The target is a DUF1840 domain-containing protein from Vibrio.

Target sequence: MLVIFSCKNHASVIMFGDIAQEMIRMMGHSGTVPSAILSPNIPEALEKLKSALENEKIQYLNNIETHEEDEGSEQPVSIFIRAYPLLELLNSAAEGECDVMWDTL

Starting nanobody, numbered sequentially along the chain: EVQLVESGGGLVQAGGSLRLSCAASGFTVSKLYMYWYRQAPGKQRVVVASITPNGIIDYSNSVKGRFTISRDNAKNTVYLQMNSLKPEDTAVYYCARVKTIKGPADLHWGQGTQVTVSS

Here is the predicted structure of the unmutated complex.
């Protein structure tokens, strides 16, 4: 399935549902689809997502020296790249005090 | 006027390969979310592959490792290379684009191309 993230002041962001649910959980949400985060809670959700992604990046980098190239996953690096458009949407929502909603596409 | 025209479907033996093409007009494929969906008989249409404007590629678990999405920006065309085909891959395959400007997503479909995999 595909998940679409929407807020009124930014272009929507679309990703595969399993990746989307992982990011929703990183935001401190249950992972439920459809759902929403109300505007007062967006700054906290944004910071939680940033922290979770940074922790994934740190763990990946600490393992680089001993790990074989791509032993079935570049998921930590790939998830950072996939997350960037969602981070932009969340930042725009925080600045504009907009709710963020997501649903299946 | 937006158009998506799928081609390359057909009948193939299990284990075989097909390459689907989606010729697009009225928009630039590299600027939008592009998808391949499929609809098996009596089933709902489901996404199998995606490519985003910034080049992020993803697959459903059922086709990962067997299918490859790509695009040729000069031809404004998206492809689906299907290898190691199985009878459960039998479906109508649809190309889709989604435009994500402020507000609701704008979804557009092609007409579909039939893929039949015989055992």
């Amino acid at each position: 399935m595909l998940v679409i993230f929407s807020c009124k002041n930014h272009a929507s962001v679309i990703m595969f549902g399993d990746i989307a649910q992982e990011m929703i959980r990183m935001m401190g949400h249950s992972g439920t689809v459809p759902s929403a985060i109300l505007s007062p809670n967006i700054p906290e959700a944004l910071e939680k997502l940033k922290s979770a992604l940074e922790n994934e990046k740190i763990q990946y980098l600490n393992n680089i020296e001993t790990h074989e190239e791509d032993e079935g996953s570049e998921q930590p690096v790939s998830i950072f790249i996939r997350a960037y458009p969602l981070l932009e949407l969340l930042n725009s929502a925080a600045e504009g005090e907009c709710d963020v909603m997501w649903d299946t596409l | 006027e937006v158009q998506l025209v799928e081609s390359g479907g057909g009948l193939v033996q299990a284990g075989g390969s097909l390459r689907l093409s989606c010729a697009a007009s009225g928009f630039t494929v590299s600027k939008l979310y592009m998808y391949w969906y499929r609809q098996a008989p009596g089933k709902q249409r489901v996404v199998v592959a995606s490519i985003t404007p910034n080049g992020i590629i993803d697959y459903s678990n059922s086709v990962k490792g067997r299918f490859t999405i790509s695009r040729d920006n000069a031809k404004n065309t998206v492809y689906l290379q299907m290898n190691s085909l199985k009878p459960e891959d039998t479906a109508v395959y649809y190309c889709a684009r989604v435009k994500t400007i402020k507000g609701p997503a704008d979804l557009h479909w092609g007409q579909g191309t039939q893929v039949t995999v015989s055992s």

Every structure and binding outcome here is a computed prediction, with no affinity measurement behind it.

What happens when the binder takes Y59N and K102G, given that Y59 in CDR2 grazes target F16 and K102 in CDR3 rests against target loop residues N9 and H10?

Predicted binding is weaker, and the starting design remains the running best. The variant cannot be placed reliably on the target, and the effects of the two mutations cannot be separated.

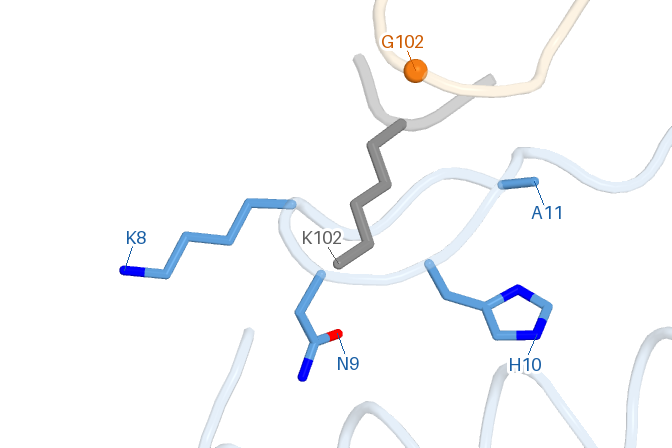
K102G is laid onto the earlier pose near target N9 and H10, with the old side chain gray, the new residue orange and the target blue. Only one of the repeated predictions is pictured each time, with dashes for its possible hydrogen bonds; the text counts only contacts that most of the models share.

Binder I56 lies against I81 and R82 on a target helix. How does I56L fare together with Y59R, at the edge of target F16?

The pair is predicted to be harmful and is dropped. No dependable model of the complex emerges to show whether the differently branched leucine or the added charge is responsible.

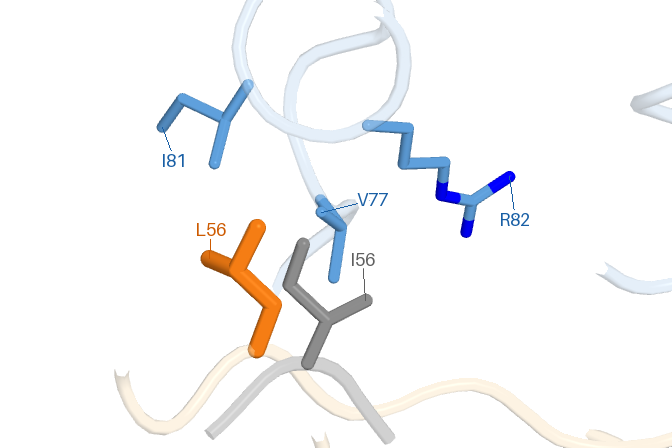
I56L is shown beside target V77, I81 and R82.

What does K102T do alone, replacing the lysine that meets target N9 and H10?

It is expected to hurt. The binding geometry becomes uncertain, but as a single mutation it suggests that lysine's reach or charge suits this loop better than a short, branched threonine.

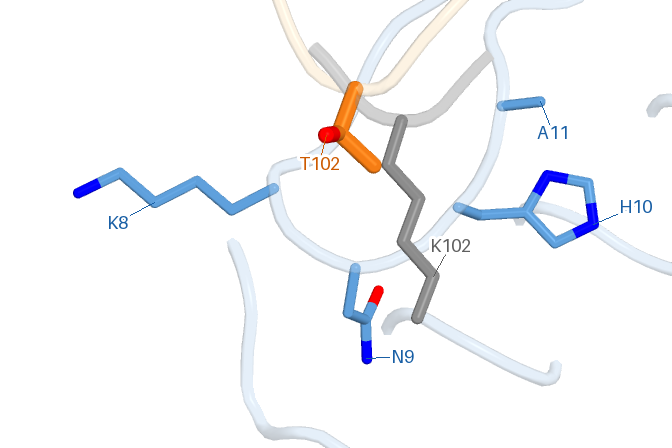
K102T appears with target K8, N9, H10 and A11.

Binder N54 only brushes target P85, and binder A105 scarcely reaches target I4 and L105. What follows from N54Y with A105Y?

This design is predicted to bind more tightly and becomes the running best. Y54 settles against target P85, and Y105 against target I4 and L105. Binder G103 gains a backbone hydrogen bond with target C7, while binder V98 loses its contact with target L105. The rings probably cover nonpolar surface that the smaller residues leave exposed, though this design cannot divide the credit.

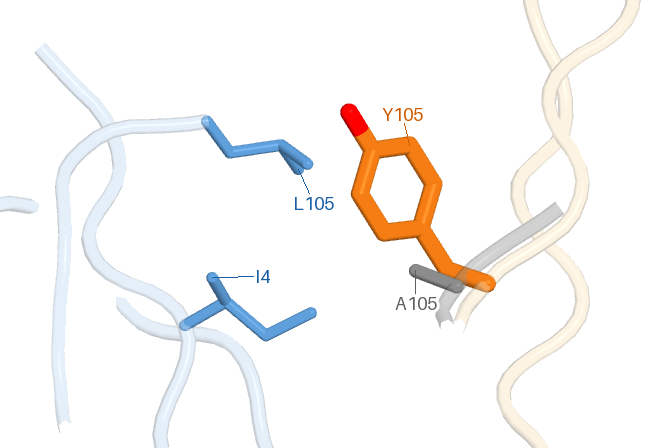
Binder A105Y is shown with target I4 and L105.

In CDR1, Y33 leans on target strand residue I14 and hydrogen-bonds to its backbone. What is the effect of Y33V?

Predicted binding is much weaker, with no reliable placement. Valine has neither the reach nor the hydroxyl of tyrosine, so it probably cannot do either job.

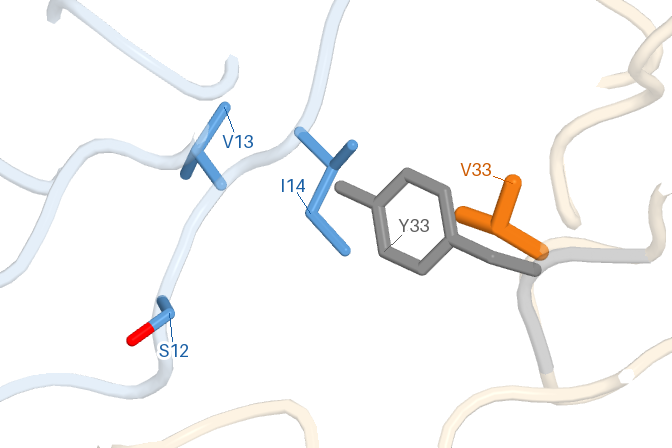
Y33V is laid onto the earlier pose beside target S12, V13 and I14.

How does the complex respond to P104H, where the CDR3 proline makes only glancing contact with target S12?

The mutation is predicted to be helpful and is carried forward. Histidine also just skims S12, so its own contacts do not explain the gain. Binder K102 now reaches target K8, and binder G103 loses a backbone hydrogen bond to S12, suggesting that the loop settles differently without proline.

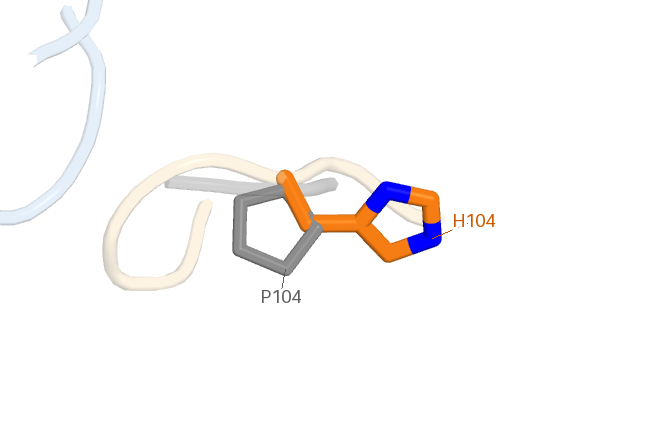
P104H is shown with no target residue close enough to be drawn.

Binder S50 sits against target F16, while binder I56 now covers target I81, R82 and P85. What comes of S50V with I56Q?

Together they are predicted to destabilize the complex greatly, leaving its arrangement unresolved. Valine may crowd F16, or polar glutamine may suit the helix surface poorly.

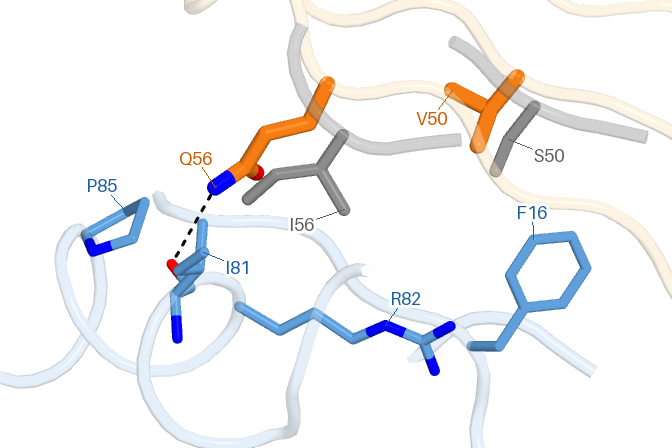
I56Q and S50V appear with target F16, I81, R82 and P85.

Binder Y33 bonds to the backbone of target I14, and binder T100 bonds to that of target S12 while touching both residues. What do Y33N and T100Q do?

The design is predicted to bind far more weakly, and its position on the target is unclear. Both replacements can form hydrogen bonds, but their different lengths probably misplace the polar groups.

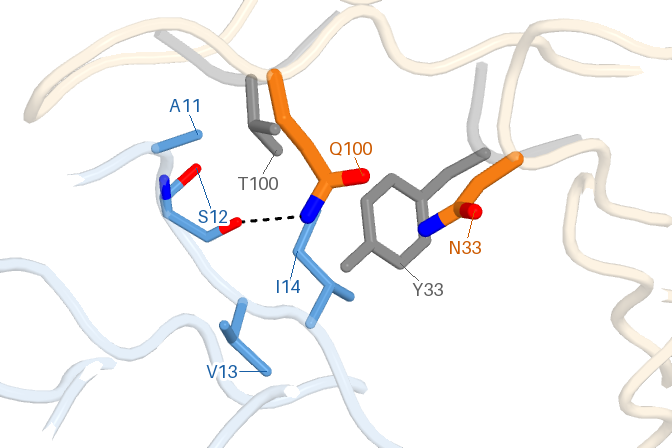
T100Q and Y33N are shown along target A11, S12, V13 and I14.

What if the only mutation is S50M, at the serine facing target F16?

It is expected to hurt badly. Methionine keeps the F16 contact and also reaches target M15, so touching more of the target is no guarantee of a better fit. The space here probably favors a very small side chain.

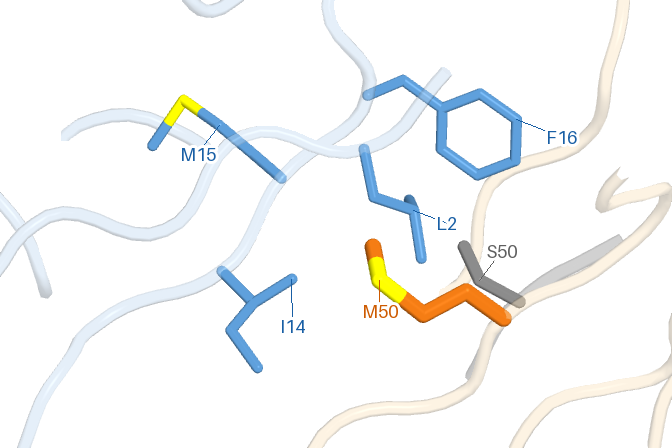
S50M is shown among target L2, I14, M15 and F16.

Binder Y105 lies across target I4 and L105. How does Y105R compare with the running best?

Predicted binding is far weaker, and no trustworthy pose results. A charged arginine is probably a poor substitute for a ring against these hydrophobic side chains.

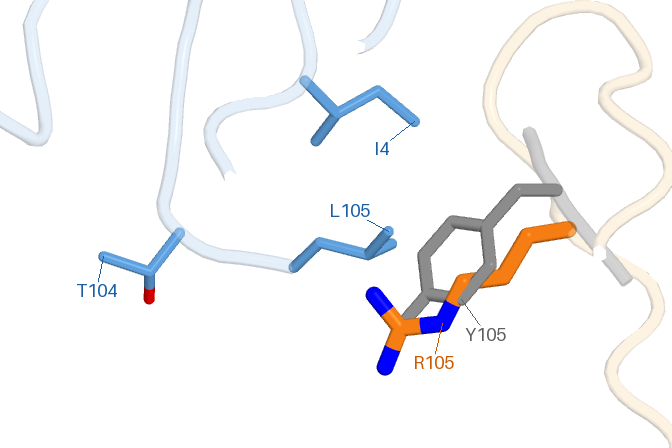
Binder Y105R appears beside target I4, T104 and L105.

Binder T100 hydrogen-bonds to the backbone of target S12, and binder G103 pairs backbone to backbone with target C7. What results from T100V and G103E?

The combination is predicted to be harmful. V100 still touches target S12 and I14, and E103 lies against target C7 and K8, but both hydrogen bonds are gone. The new packing, including binder V47 against target M1, apparently does not make up for them.

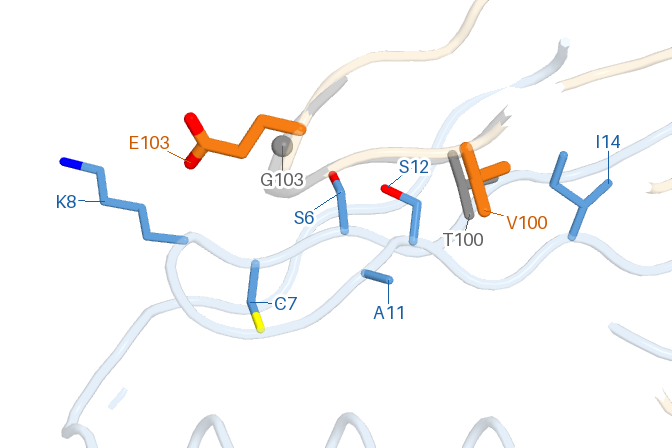
G103E and T100V are shown with target C7, K8, S12 and I14.

With binder S50 against target F16 and binder Y54 against target P85, what is the effect of S50T plus the reversion Y54N?

This design is predicted to bind much more weakly. T50 still meets F16, but N54 hardly reaches P85, and binder K102 loses target K8. Lost cover on the helix and crowding at position 50 could both contribute.

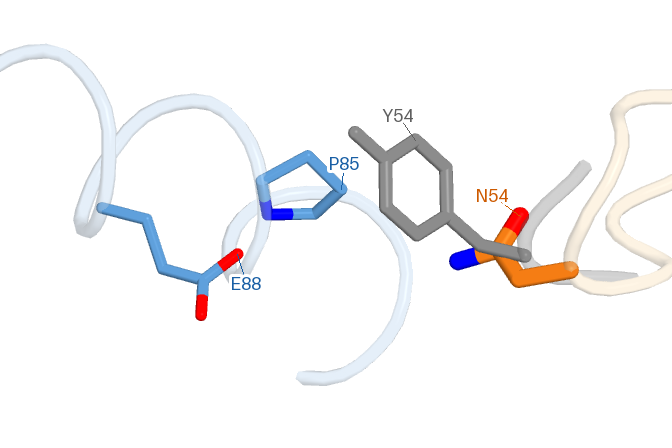
Y54N appears near target P85 and E88.

Binder Y35 contacts target L2, binder S50 and D58 contact target F16, and D58 forms a salt bridge with target R82. How do Y35V, S50Q and D58I fare together?

They are predicted to destabilize the complex severely. Each new residue keeps its predecessor's neighbors, and CDR3 gains backbone hydrogen bonds to target S12, but isoleucine cannot form the salt bridge. That loss and the bulk of Q50 are plausible causes.

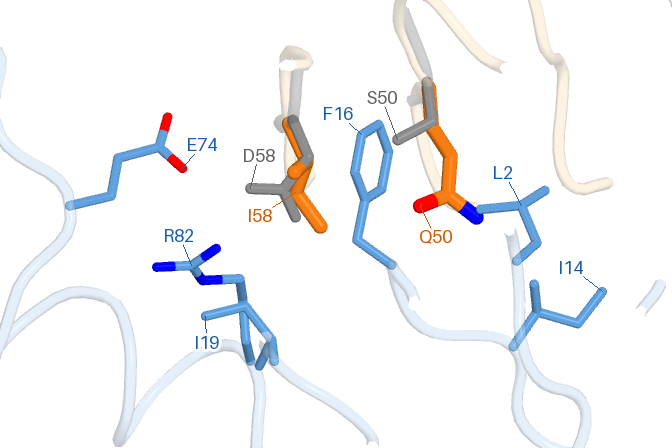
D58I and S50Q are shown with target residues including F16, E74 and R82.

What about Y35I, Y59L and I101M, where Y35 rests on target L2, Y59 grazes target F16 and the backbone of I101 hydrogen-bonds to target S12?

Predicted binding is stronger, and all three enter the running best. I35 keeps the L2 contact, L59 stays marginal, and M101 bonds backbone to backbone with S12, although binder K102 loses target K8. Better backbone pairing may help, but no single mutation can be credited.

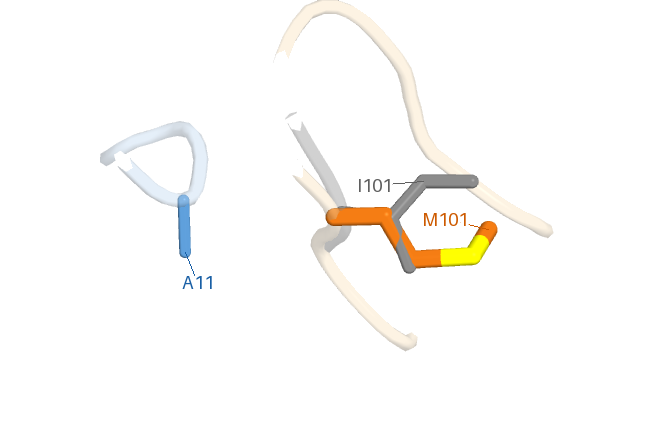
I101M is shown next to target A11.

Binder L59 and H104 make only light contact, with target F16 and S12 respectively. What happens with L59V and H104G?

The pair is predicted to stabilize the complex, and both are kept. V59 remains peripheral, while the backbone of G104 hydrogen-bonds to S12. Glycine's flexibility may let the loop approach more closely, though valine could contribute too.

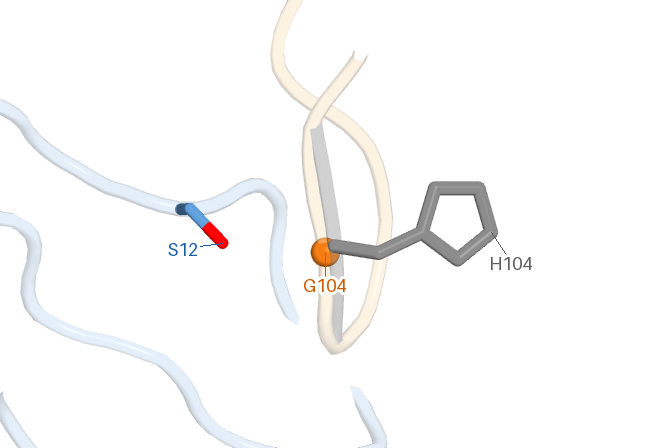
H104G appears with target S12.

Binder D58 touches target F16 and pairs with target R82, near the like-charged target E74, while binder K102 lies along target N9 and H10. What do D58R and K102N bring?

They are expected to hurt considerably. N102 keeps the loop contacts and adds a hydrogen bond to the backbone of target A11, but R58 puts a positive charge beside R82. Binder Y33 also loses its hydrogen bond, and binder Y54 its contact with target P85. Trading a salt bridge for repulsion is a likely cause, though it is not isolated.

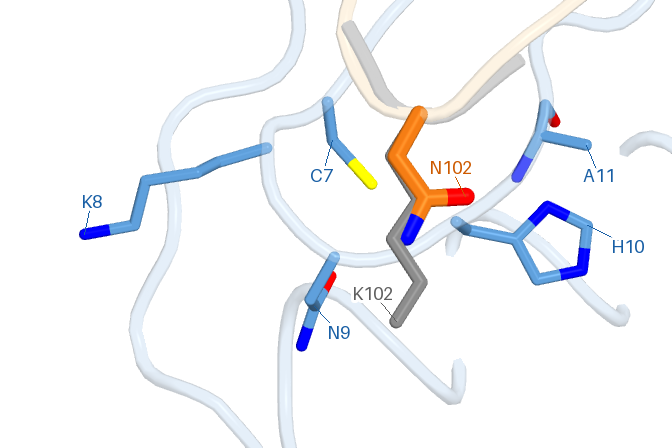
K102N is shown along the target loop from C7 to A11.

How does a design with Y33W, D58S and V59I perform, given that Y33 bonds to the backbone of target I14, D58 pairs with target R82 and V59 skims target F16?

It is predicted to bind far more weakly. W33 spreads over target L2, I14, M15 and F16 without the hydrogen bond, S58 lacks the salt bridge, and I59 has no lasting contact. Binder V47, Y54 and I56 lose target F16, P85 and R82 respectively, which suggests that the larger ring or the missing charge shifts the binder.

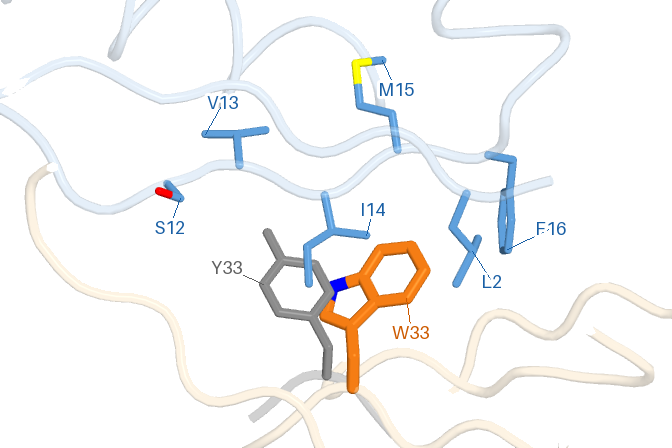
Y33W is shown among target L2, I14, M15 and F16.

Binder T100 touches target S12 and I14 and bonds to the S12 backbone, and binder K102 meets target N9 and H10. What follows from T100L with K102T?

Predicted binding is weaker, so the running best stands. Both positions keep their neighbors, and binder G103 gains a backbone bond with target H10, but leucine cannot supply threonine's hydrogen bond. Binder Y33 loses its own bond, and binder Y54 and I56 lose target P85 and R82. Since K102T is also unfavorable alone, T100L need not be the cause.

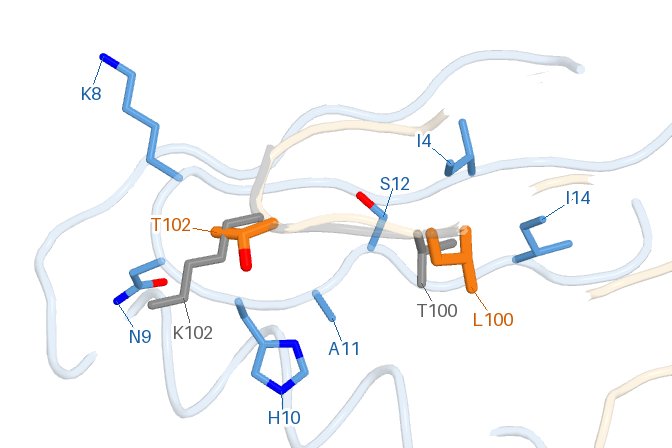
K102T and T100L appear with target N9, H10, S12 and I14.

The best design overall carries Y35I, N54Y, Y59V, I101M, P104G and A105Y. It is predicted to bind far more tightly than the start, with a confidently modelled interface.

Its sequence is: EVQLVESGGGLVQAGGSLRLSCAASGFTVSKLYMIWYRQAPGKQRVVVASITPYGIIDVSNSVKGRFTISRDNAKNTVYLQMNSLKPEDTAVYYCARVKTMKGGYDLHWGQGTQVTVSS

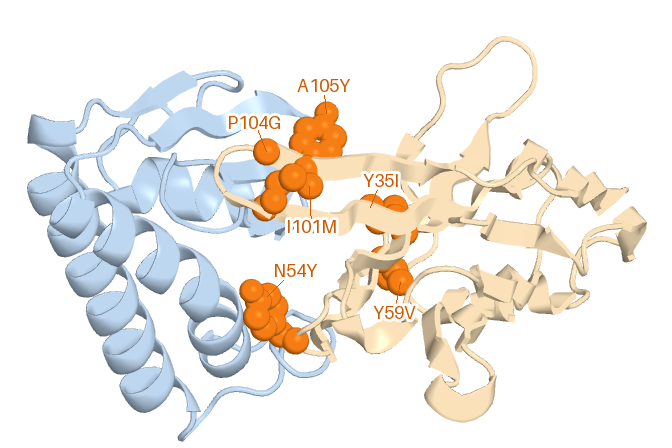
The whole final complex is shown with the target pale blue, the binder pale orange and the side chains that differ from the start as orange spheres.

The predictions favor a binder that covers this target's nonpolar patches: tyrosine at 105 against target I4 and L105, tyrosine at 54 against target P85, and isoleucine at 56 against target I81 and R82. Hydrophobic binder residues I35, V47 and V98 add cover around target L2, F16 and I14. The favored polar contacts run from binder Y33 and T100 to the backbone of target I14 and S12, and from binder D58 to target R82. In CDR3, the preference is for lysine at 102 and glycines at 103 and 104, with the binder's backbone bonding to target C7 and S12.

The clearest things to avoid, each predicted to hurt alone, are valine at binder position 33, methionine at 50, threonine at 102 and arginine at 105. With less certainty, because the mutations come in groups, the predictions also disfavor other enlargements of S50, losing the hydroxyl at 100, and removing or reversing the negative charge at 58.